Target, ribonuclease P protein component 4 from Candidatus Bathyarchaeota archaeon: MGGKLFKEIATEIIRDLLNRAEKIIKEDKDLSLAKRYAKLALDISTKCRIKLSYVSPHIICKKCETIMIPGKTCTIRIRSKRFKHLVITCLVCGRKIRKPVIY
Starting binder, a nanobody numbered sequentially from its first residue: QVQLQESGGGLVAAGGSLRLSCAASGNIFGILNEGWYRQAPGKERELVASINEDGGTLYADSVKGRFTISRDNAKNTVYLAMASLKPEDTAVYYCAAIVDDDDDDDGYDGDSYMYWGQGTQVTVSS

Co-folded model of the target and the binder:
């Protein structure tokens, strides 16, 4: 399989999986199932060479594969020591994820 | 630094109940999250339940509906009420805190500090 259409289909699958994972977390449901959906989305993105940041606003902790939902599975803080950026702290495993603030 | 002191473990029959306590002391104002993790022999340490500074909770699927985490802010103590205990719940239970150290932030990815208690054994007999 290849070509542009295959990546478009994979992108929609990735988005659906991440939206499902988010819903599970926000509804205080099965954390293990949310992790499985996030892991599958990561696996598809790697196999199809799709960068998740281009197709979804969701962030996944690479250490524990938990989708980062503020107030549930992560905190977000703004830092500006060297440059303005977000620090996302996973509340499951403690991993920090840093994202530049892009206007 | 944060010090965590656990209590409440022991031996209990299946179907029974226990309440674990974790008292936090030291520089507690940086704590983002407190929780309980467990490790059974031959297995990896796993999250059981956690509570964040806003009162939001997370539970492992295997304990949902049976375990309840709560926090007494006046005592800086987190509790894990464990009900309907099963032999599969047998493990060493660790209290842990995730602490954000803003003063050492150089803008690179990494781990927050995790502080751990010494662990308390919970054994559930059939």
């Amino acid at each position: 399989m290849g070509g542009k259409l295959f990546k478009e289909i994979a992108t929609e699958i990735i988005r659906d999986l991440l939206n499902r994972a988010e819903k599970i977390i926000k509804e205080d449901k099965d954390l293990s199932l949310a992790k499985r959906y996030a892991k599958l989305a990561l696996d598809i993105s790697t196999k199809c060479r799709i960068k998740l940041s281009y197709v979804s606003p969701h962030i996944i902790c690479k250490k524990c594969e938990t989708i980062m939902i503020p107030g549930k599975t992560c905190t977000i803080r703004i830092r500006s020591k060297r440059f303005k950026h977000l620090v996302i702290t996973c509340l499951v495993c403690g991993r920090k994820i840093r994202k530049p603030v892009i206007y | 630094q944060v010090q965590l002191q656990e209590s409440g473990g022991g031996l209990v029959a299946a179907g029974g109940s226990l309440r674990l306590s974790c008292a936090a002391s030291g520089n507690i104002f940086g704590i983002l999250n407190e929780g309980w993790y467990r490790q059974a022999p031959g297995k990896e340490r796993e999250l059981v339940a956690s509570i964040n500074e806003d009162g939001g909770t997370l539970y492992a699927d295997s304990v949902k509906g049976r375990f309840t985490i709560s926090r007494d802010n006046a005592k800086n103590t987190v509790y894990l009420a464990m009900a309907s205990l099963k032999p599969e719940d047998t493990a060493v239970y660790y209290c842990a805190a995730i602490v954000d150290d803003d003063d050492d932030d150089d803008g690179y990815d990494g781990d927050s500090y995790m502080y751990w208690g010494q662990g308390t054994q919970v054994t559930v007999s059939s």
All structures and outcomes described here are computed: a structure prediction model's score for the interface, not a laboratory assay, decides whether a candidate ranks above or below its parent.

The first candidate carries threonine in place of Ile28 and serine in place of Asn33, both in CDR1. In this variant, the interaction with the target is predicted to be strengthened, and the candidate becomes the parent sequence. Residue 28 has no steady target contact before or after. The Asn33 side chain hydrogen-bonds to the backbone of target Leu91 and packs against that residue, whereas Ser33 touches it only lightly. The local change therefore does not explain the gain. Contacts appear elsewhere, with binder Asn52 against Leu91, Asp105 bonded to His85, and the Asp106 backbone bonded to Arg82.

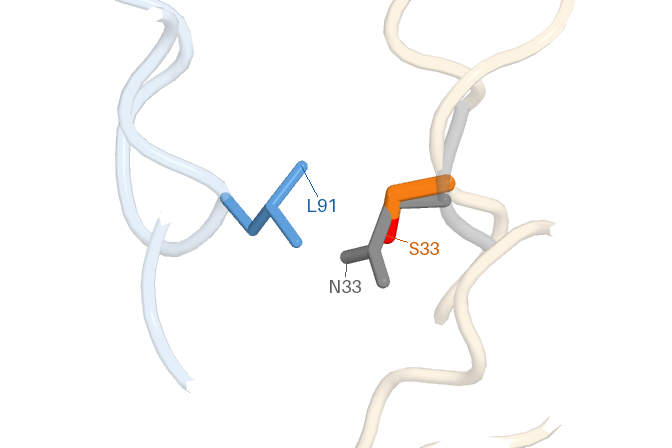
Serine in place of Asn33, near target Leu91, with the old side chain in gray, the new one in orange and the target in blue. Dashes in these pictures mark polar contacts in a single prediction; the text counts only contacts that most of the models share.

The next candidate has histidine in place of Asp105, in CDR3, and leucine in place of Met114, at the end of that loop. Once these replacements are made, the interaction with the target is predicted to be severely undermined, and the parent sequence stays. In the parent, Asp105 forms a salt bridge with target Arg98, hydrogen-bonds to His85 and packs on Arg79 and Lys81; Met114 makes only slight contact with Cys93 and Gly94. The model finds no reliable placement for the variant, so its new contacts cannot be read. Loss of a negative charge among basic target residues is a plausible contributor.

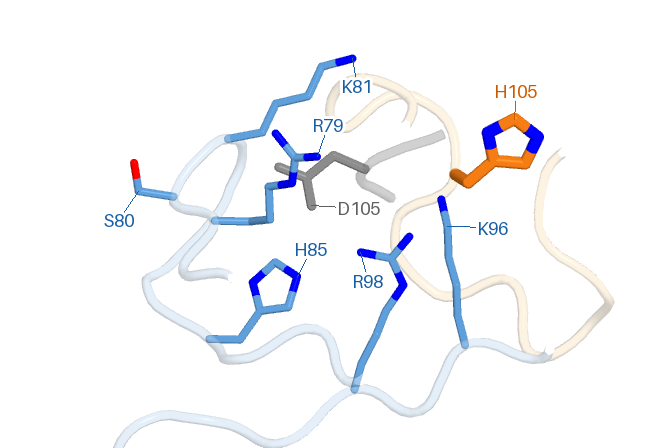
Histidine in place of Asp105, laid onto the earlier design's pose, with target Arg79, Ser80, Lys81, His85, Lys96 and Arg98.

Three replacements come together next: phenylalanine in place of Gly56 in CDR2, and tyrosine in place of Asp111 and alanine in place of Ser112 in CDR3. With them, the complex is expected to be far more stable, and this candidate becomes the parent sequence. Phe56 packs on target Ile25, Lys29 and Lys72, where glycine had no steady contact. Tyr111 gives up the salt bridges of Asp111 with Lys63 and Arg95 but packs on Arg95. Ala112 loses the serine side chain's hydrogen bond to the Gly94 backbone, yet keeps the backbone pairing there. The added aromatic surface probably outweighs the lost polar contacts, though the three effects are not separated.

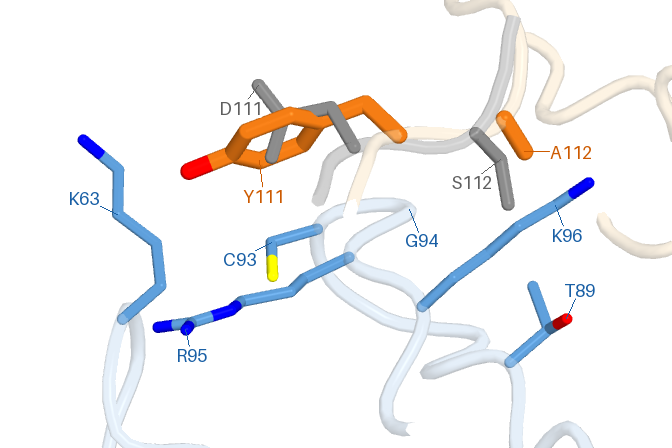
Tyrosine in place of Asp111 and alanine in place of Ser112, with target Lys63, Thr89, Cys93, Gly94, Arg95 and Lys96.

Another candidate has valine in place of Leu32, in CDR1, and methionine in place of Tyr59, at the end of CDR2. In this variant, the interaction with the target is predicted to be greatly weakened; the parent sequence is retained. Leu32 packs on target Thr89 and Leu91, and Val32 keeps only Leu91. Residue 59 pairs through its backbone with Lys29 and Leu31 in both versions. The smaller valine may fill its site less well, but the contacts do not exclude a contribution from Met59.

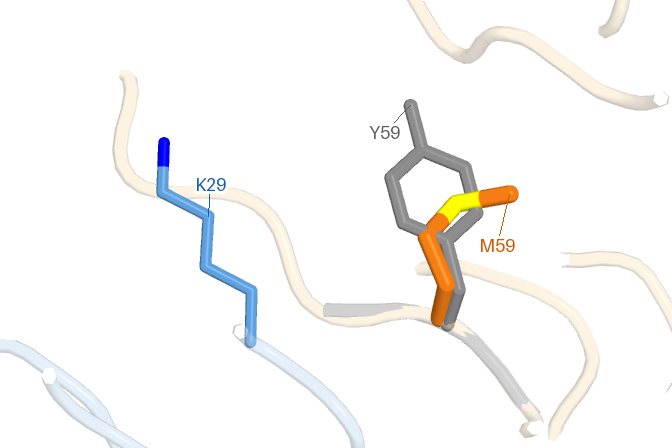
Methionine in place of Tyr59, beside target Lys29.

Leu32 changes again in the following candidate, with tyrosine in its place, together with alanine in place of Gly107 in CDR3. Once both replacements are made, the interaction with the target is predicted to be severely undermined, and the parent sequence is unchanged. Leucine's packing on target Thr89 and Leu91 cannot be compared with tyrosine's, because the variant has no dependable modelled pose. Gly107 only grazes Arg82 and Arg98 in the parent. Tyrosine's larger, more polar side chain may suit the leucine site poorly.

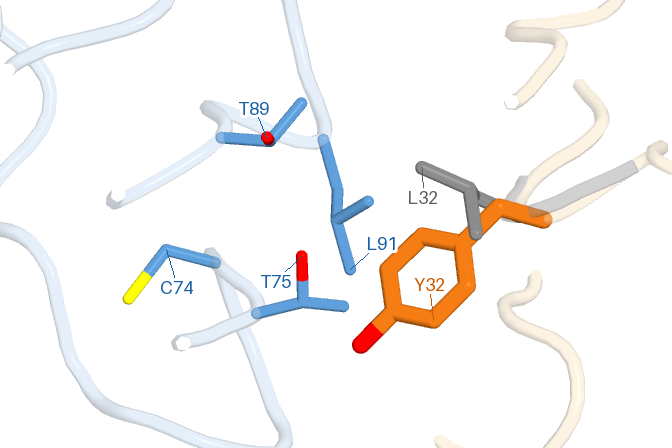
Tyrosine in place of Leu32, laid onto the earlier design's pose, with target Cys74, Thr75, Thr89 and Leu91.

A further candidate has aspartate in place of Phe29, in CDR1, and proline in place of Thr57, in CDR2. With these replacements, the complex is predicted to be more stable than the parent's, and the candidate becomes the new parent sequence. Residue 29 has no steady target contact in either version. Thr57 makes slight contact with target Lys29, while Pro57 packs on it. Proline's nonpolar ring may favor this packing, but the share due to Asp29 is unknown.

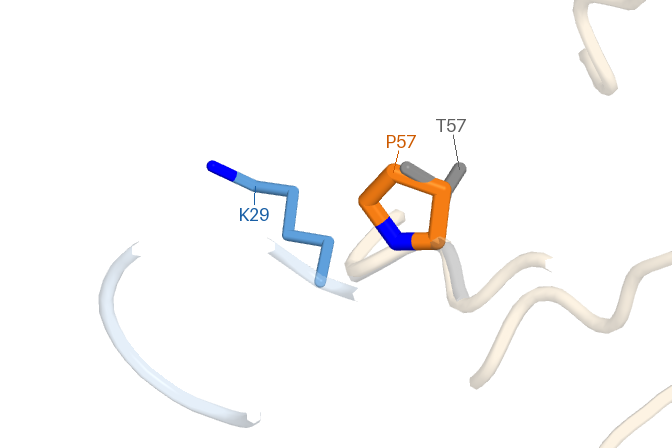
Proline in place of Thr57, beside target Lys29.

Next come glutamate in place of Tyr59, glutamine in place of Asp100 and tyrosine in place of Asp109, the latter two in CDR3. In this variant, the interaction with the target is predicted to be greatly weakened, and the parent sequence stays. Glu59 keeps the backbone pairing with target Lys29 and Leu31. Gln100 hydrogen-bonds to and packs on Arg77, replacing salt bridges with Arg77 and Lys96. Asp109 had a side-chain hydrogen bond to the Arg98 backbone; Tyr109 has no steady contact. Loss of that polar anchor is a likely contributor, although new salt bridges form from binder Asp103 and Asp106.

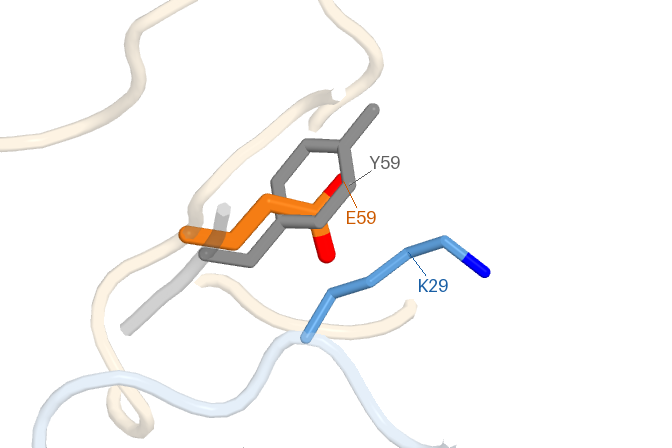
Glutamate in place of Tyr59, beside target Lys29.

Serine in place of Asn52, in CDR2, is now paired with proline in place of Tyr108, in CDR3. Once these are made, the interaction with the target is predicted to be severely undermined, and the parent sequence is kept. The Asn52 side chain hydrogen-bonds to the backbone of target Gly71; Ser52 only skims Gly71 and Leu91. The Tyr108 backbone bond to Arg98 also disappears, as does the nearby bond from the Asp109 side chain. Serine is shorter than asparagine and may not reach Gly71 as well.

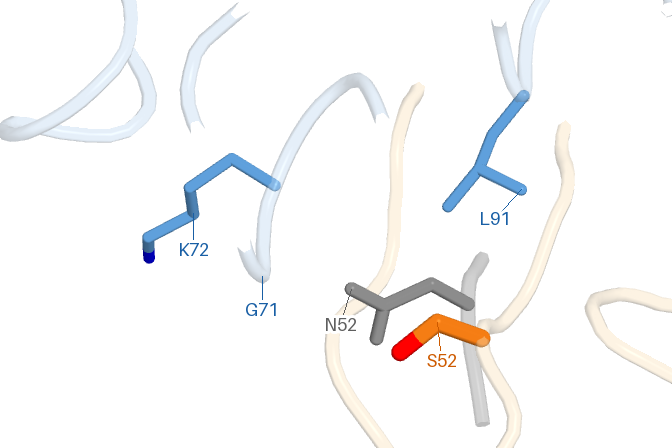
Serine in place of Asn52, with target Gly71, Lys72 and Leu91.

Proline in place of Tyr108 returns in another candidate, now alongside isoleucine in place of Met114. The complex is predicted to be about as stable as before, and the parent sequence is not replaced. The backbone bond from residue 108 to target Arg98 is lost again, while residue 114 makes only light contact in both versions. Binder Asp104 gains a salt bridge with Arg98, and the Asp105 backbone bonds to the same residue, which may compensate. As Pro108 is tolerated here, Ser52 becomes the more likely source of the preceding candidate's loss.

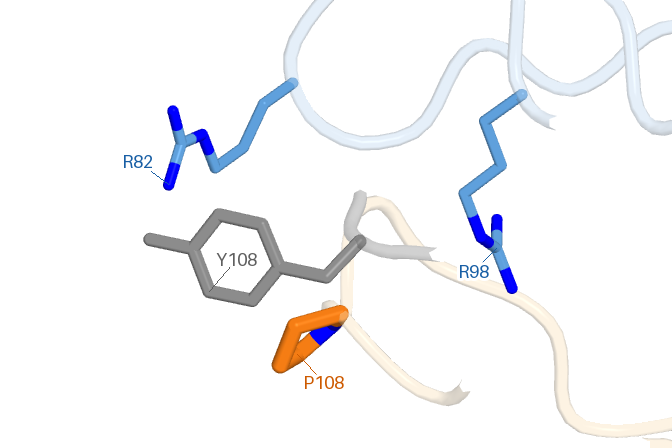
Proline in place of Tyr108, with target Arg82 and Arg98.

The next candidate has leucine in place of Asn52, serine in place of Gly107 and asparagine in place of Asp109. In this variant, the interaction with the target is predicted to be greatly weakened, so the parent sequence remains. Leu52 packs on target Gly71, Lys72 and Leu91 but loses the hydrogen bond to the Gly71 backbone. Asn109 keeps only light contact with Arg98, and Ser107 has no steady contact. A nonpolar leucine cannot replace asparagine's hydrogen bond, which may account for part of the loss.

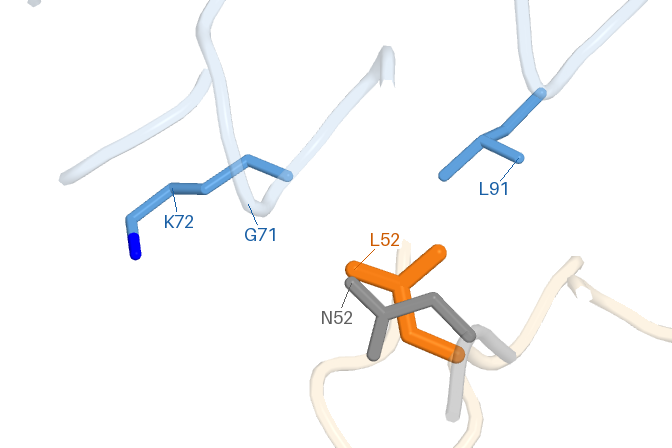
Leucine in place of Asn52, with target Gly71, Lys72 and Leu91.

Valine in place of Leu32 is tried again, this time with valine in place of Asp105. Once both are present, the interaction with the target is predicted to be severely undermined; the parent sequence stands. In the parent, Leu32 packs on target Thr89 and Leu91, and Asp105 packs on Lys81. Neither valine can be placed with confidence. The reduced bulk at residue 32 may matter, as may the lost charge at 105, and this pairing cannot separate them.

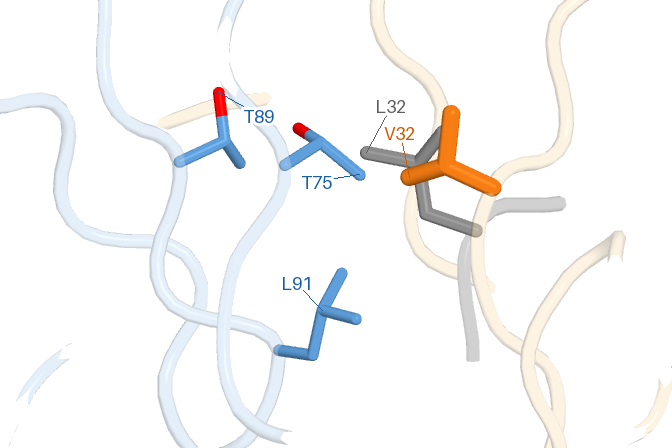
Valine in place of Leu32, with target Thr75, Thr89 and Leu91.

Methionine in place of Tyr59 also reappears, now with tryptophan in place of Ala112. The complex is predicted to be far less stable, and the parent sequence carries on. Met59 retains the backbone pairing with target Lys29 and Leu31. Trp112 packs on Lys63, Gly94 and Arg95, but the backbone pairing between residue 112 and Gly94 is gone. Tryptophan's bulk probably disturbs this close strand contact, though Met59 may contribute.

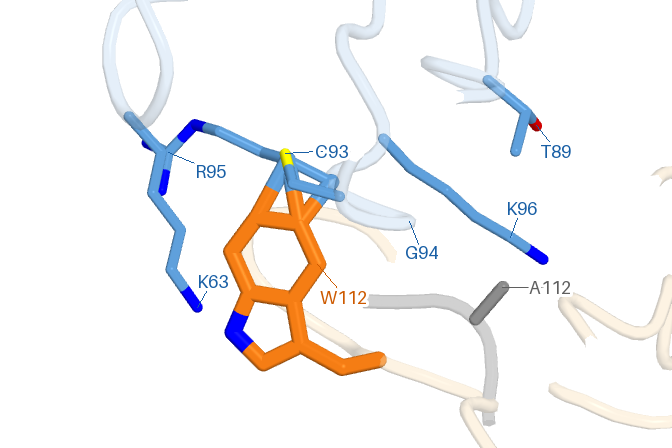
Tryptophan in place of Ala112, with target Lys63, Thr89, Cys93, Gly94, Arg95 and Lys96.

Two leucines change in the following candidate, with threonine in place of Leu32 and aspartate in place of Leu58, in CDR2. In this variant, the interaction with the target is predicted to be greatly weakened, and the parent sequence is retained. Leu58 packs on target Ile25, Lys29 and Leu31, and Leu32 on Thr89 and Leu91. The model does not settle on a pose that would show what replaces these contacts. Placing a charged side chain beside Ile25 and Leu31 is probably unfavorable.

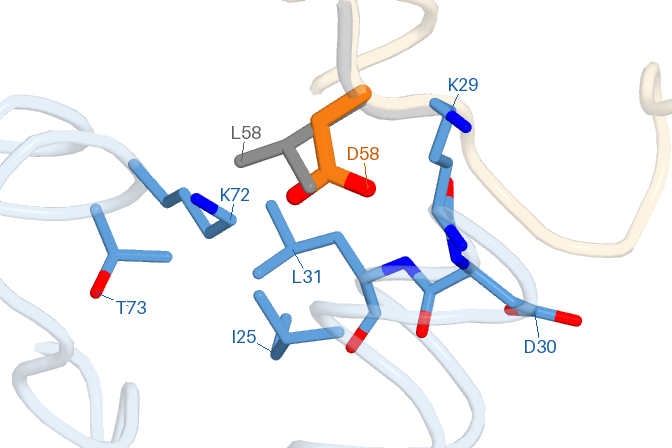
Aspartate in place of Leu58, laid onto the earlier design's pose, with target Ile25, Lys29, Asp30, Leu31, Lys72 and Thr73.

Histidine in place of Ser33 is then combined with isoleucine in place of Gly107. Once these replacements are made, the interaction with the target is predicted to be severely undermined, leaving the parent sequence as it was. The Ser33 side chain now hydrogen-bonds to the backbone of target Leu91 and packs on that residue, while Gly107 lies lightly against Arg82 and Arg98. The variant's pose is too uncertain to interpret. Both new side chains are much larger, so crowding is a reasonable inference.

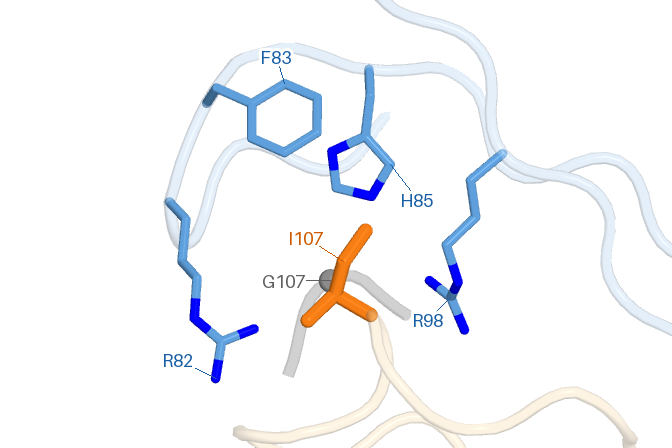
Isoleucine in place of Gly107, with target Arg82, Phe83, His85 and Arg98.

Another candidate has serine in place of Leu32 and glutamate in place of Asp105. The complex is predicted to be far less stable, and the parent sequence is again unchanged. The parent's leucine packing on target Thr89 and Leu91 has no readable counterpart, since the modelled pose is unreliable. Glutamate preserves the negative charge at 105, so charge loss cannot explain this result. Small, polar serine probably supplies too little nonpolar surface at residue 32.

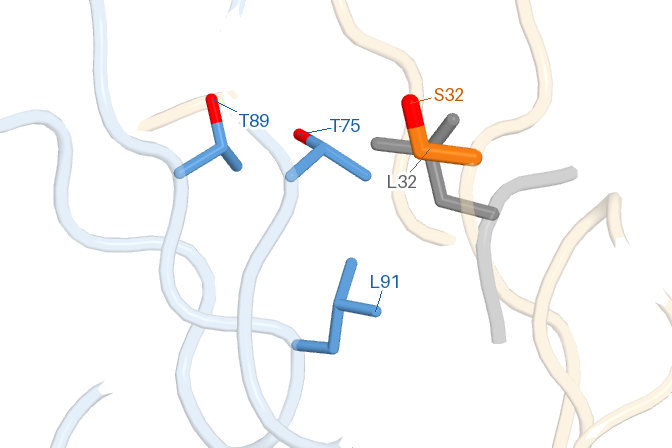
Serine in place of Leu32, with target Thr75, Thr89 and Leu91.

The next candidate has asparagine in place of Asp100 and tryptophan in place of Gly110, both in CDR3. In this variant, the interaction with the target is predicted to be essentially preserved, without displacing the parent sequence. Asn100 hydrogen-bonds to target Arg77 but gives up the salt bridges with Arg77 and Lys96. Trp110 packs on Arg95 and keeps the backbone pairing with Lys96. That aromatic packing, with a new salt bridge from binder Asp105 to Arg79, may offset the lost charge.

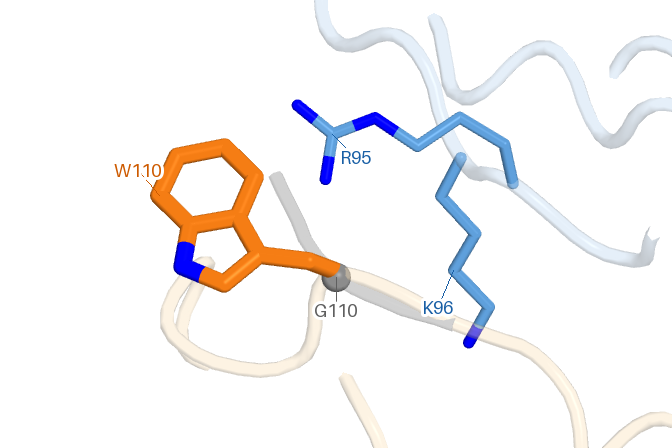
Tryptophan in place of Gly110, with target Arg95 and Lys96.

The best design overall is therefore the candidate that introduced Asp29 and Pro57, which also carries Thr28, Ser33, Phe56, Tyr111 and Ala112. It is predicted to be far better than the starting binder, with moderate confidence in its interface: QVQLQESGGGLVAAGGSLRLSCAASGNTDGILSEGWYRQAPGKERELVASINEDGFPLYADSVKGRFTISRDNAKNTVYLAMASLKPEDTAVYYCAAIVDDDDDDDGYDGYAYMYWGQGTQVTVSS

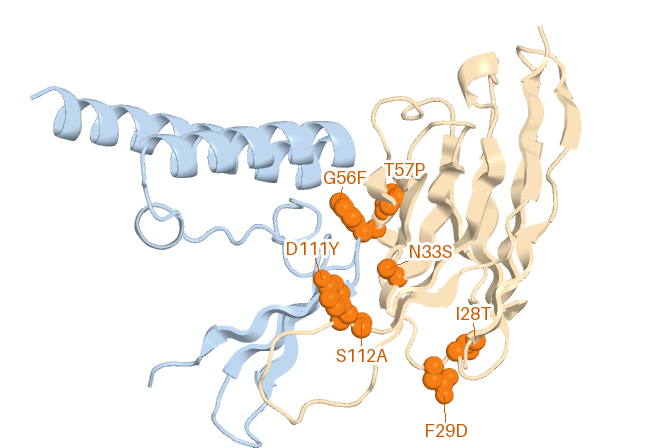
The whole final complex, with the target in pale blue, the binder in pale orange and the side chains that differ from the start as orange spheres.

Taken together, the predictions favor a binder that combines nonpolar packing, a few precise polar contacts and acidic residues facing a basic surface. At residue 32, leucine is favored against target Thr89 and Leu91; valine, tyrosine, threonine and serine all accompany large losses, though always with a second replacement. Leu58 appears to need a nonpolar side chain near Ile25 and Leu31, and Phe56 and Pro57 add packing around Lys29. Asn52 is best kept for its hydrogen bond to the Gly71 backbone, which neither serine nor leucine reproduces. Small Ser33 suits Leu91, whereas histidine there is doubtful.

In CDR3, Asp109 is favored over tyrosine or asparagine, and Asp105 over histidine, valine or glutamate, although none of these was tested alone. Acidic Asp100 suits Arg77 and Lys96, but asparagine appears tolerable in the company of Trp110. Tyr111 offers packing on Arg95, and a small residue at 112 preserves the pairing with Gly94. Residue 108 seems more permissive. Replacements of Tyr59 and Gly107 occur only in candidates predicted to be much worse, so both are prudently left alone, even though their own effects remain unresolved. Above all, the predictions advise against bulk at residue 112, charge at residue 58, and loss of the leucine at residue 32.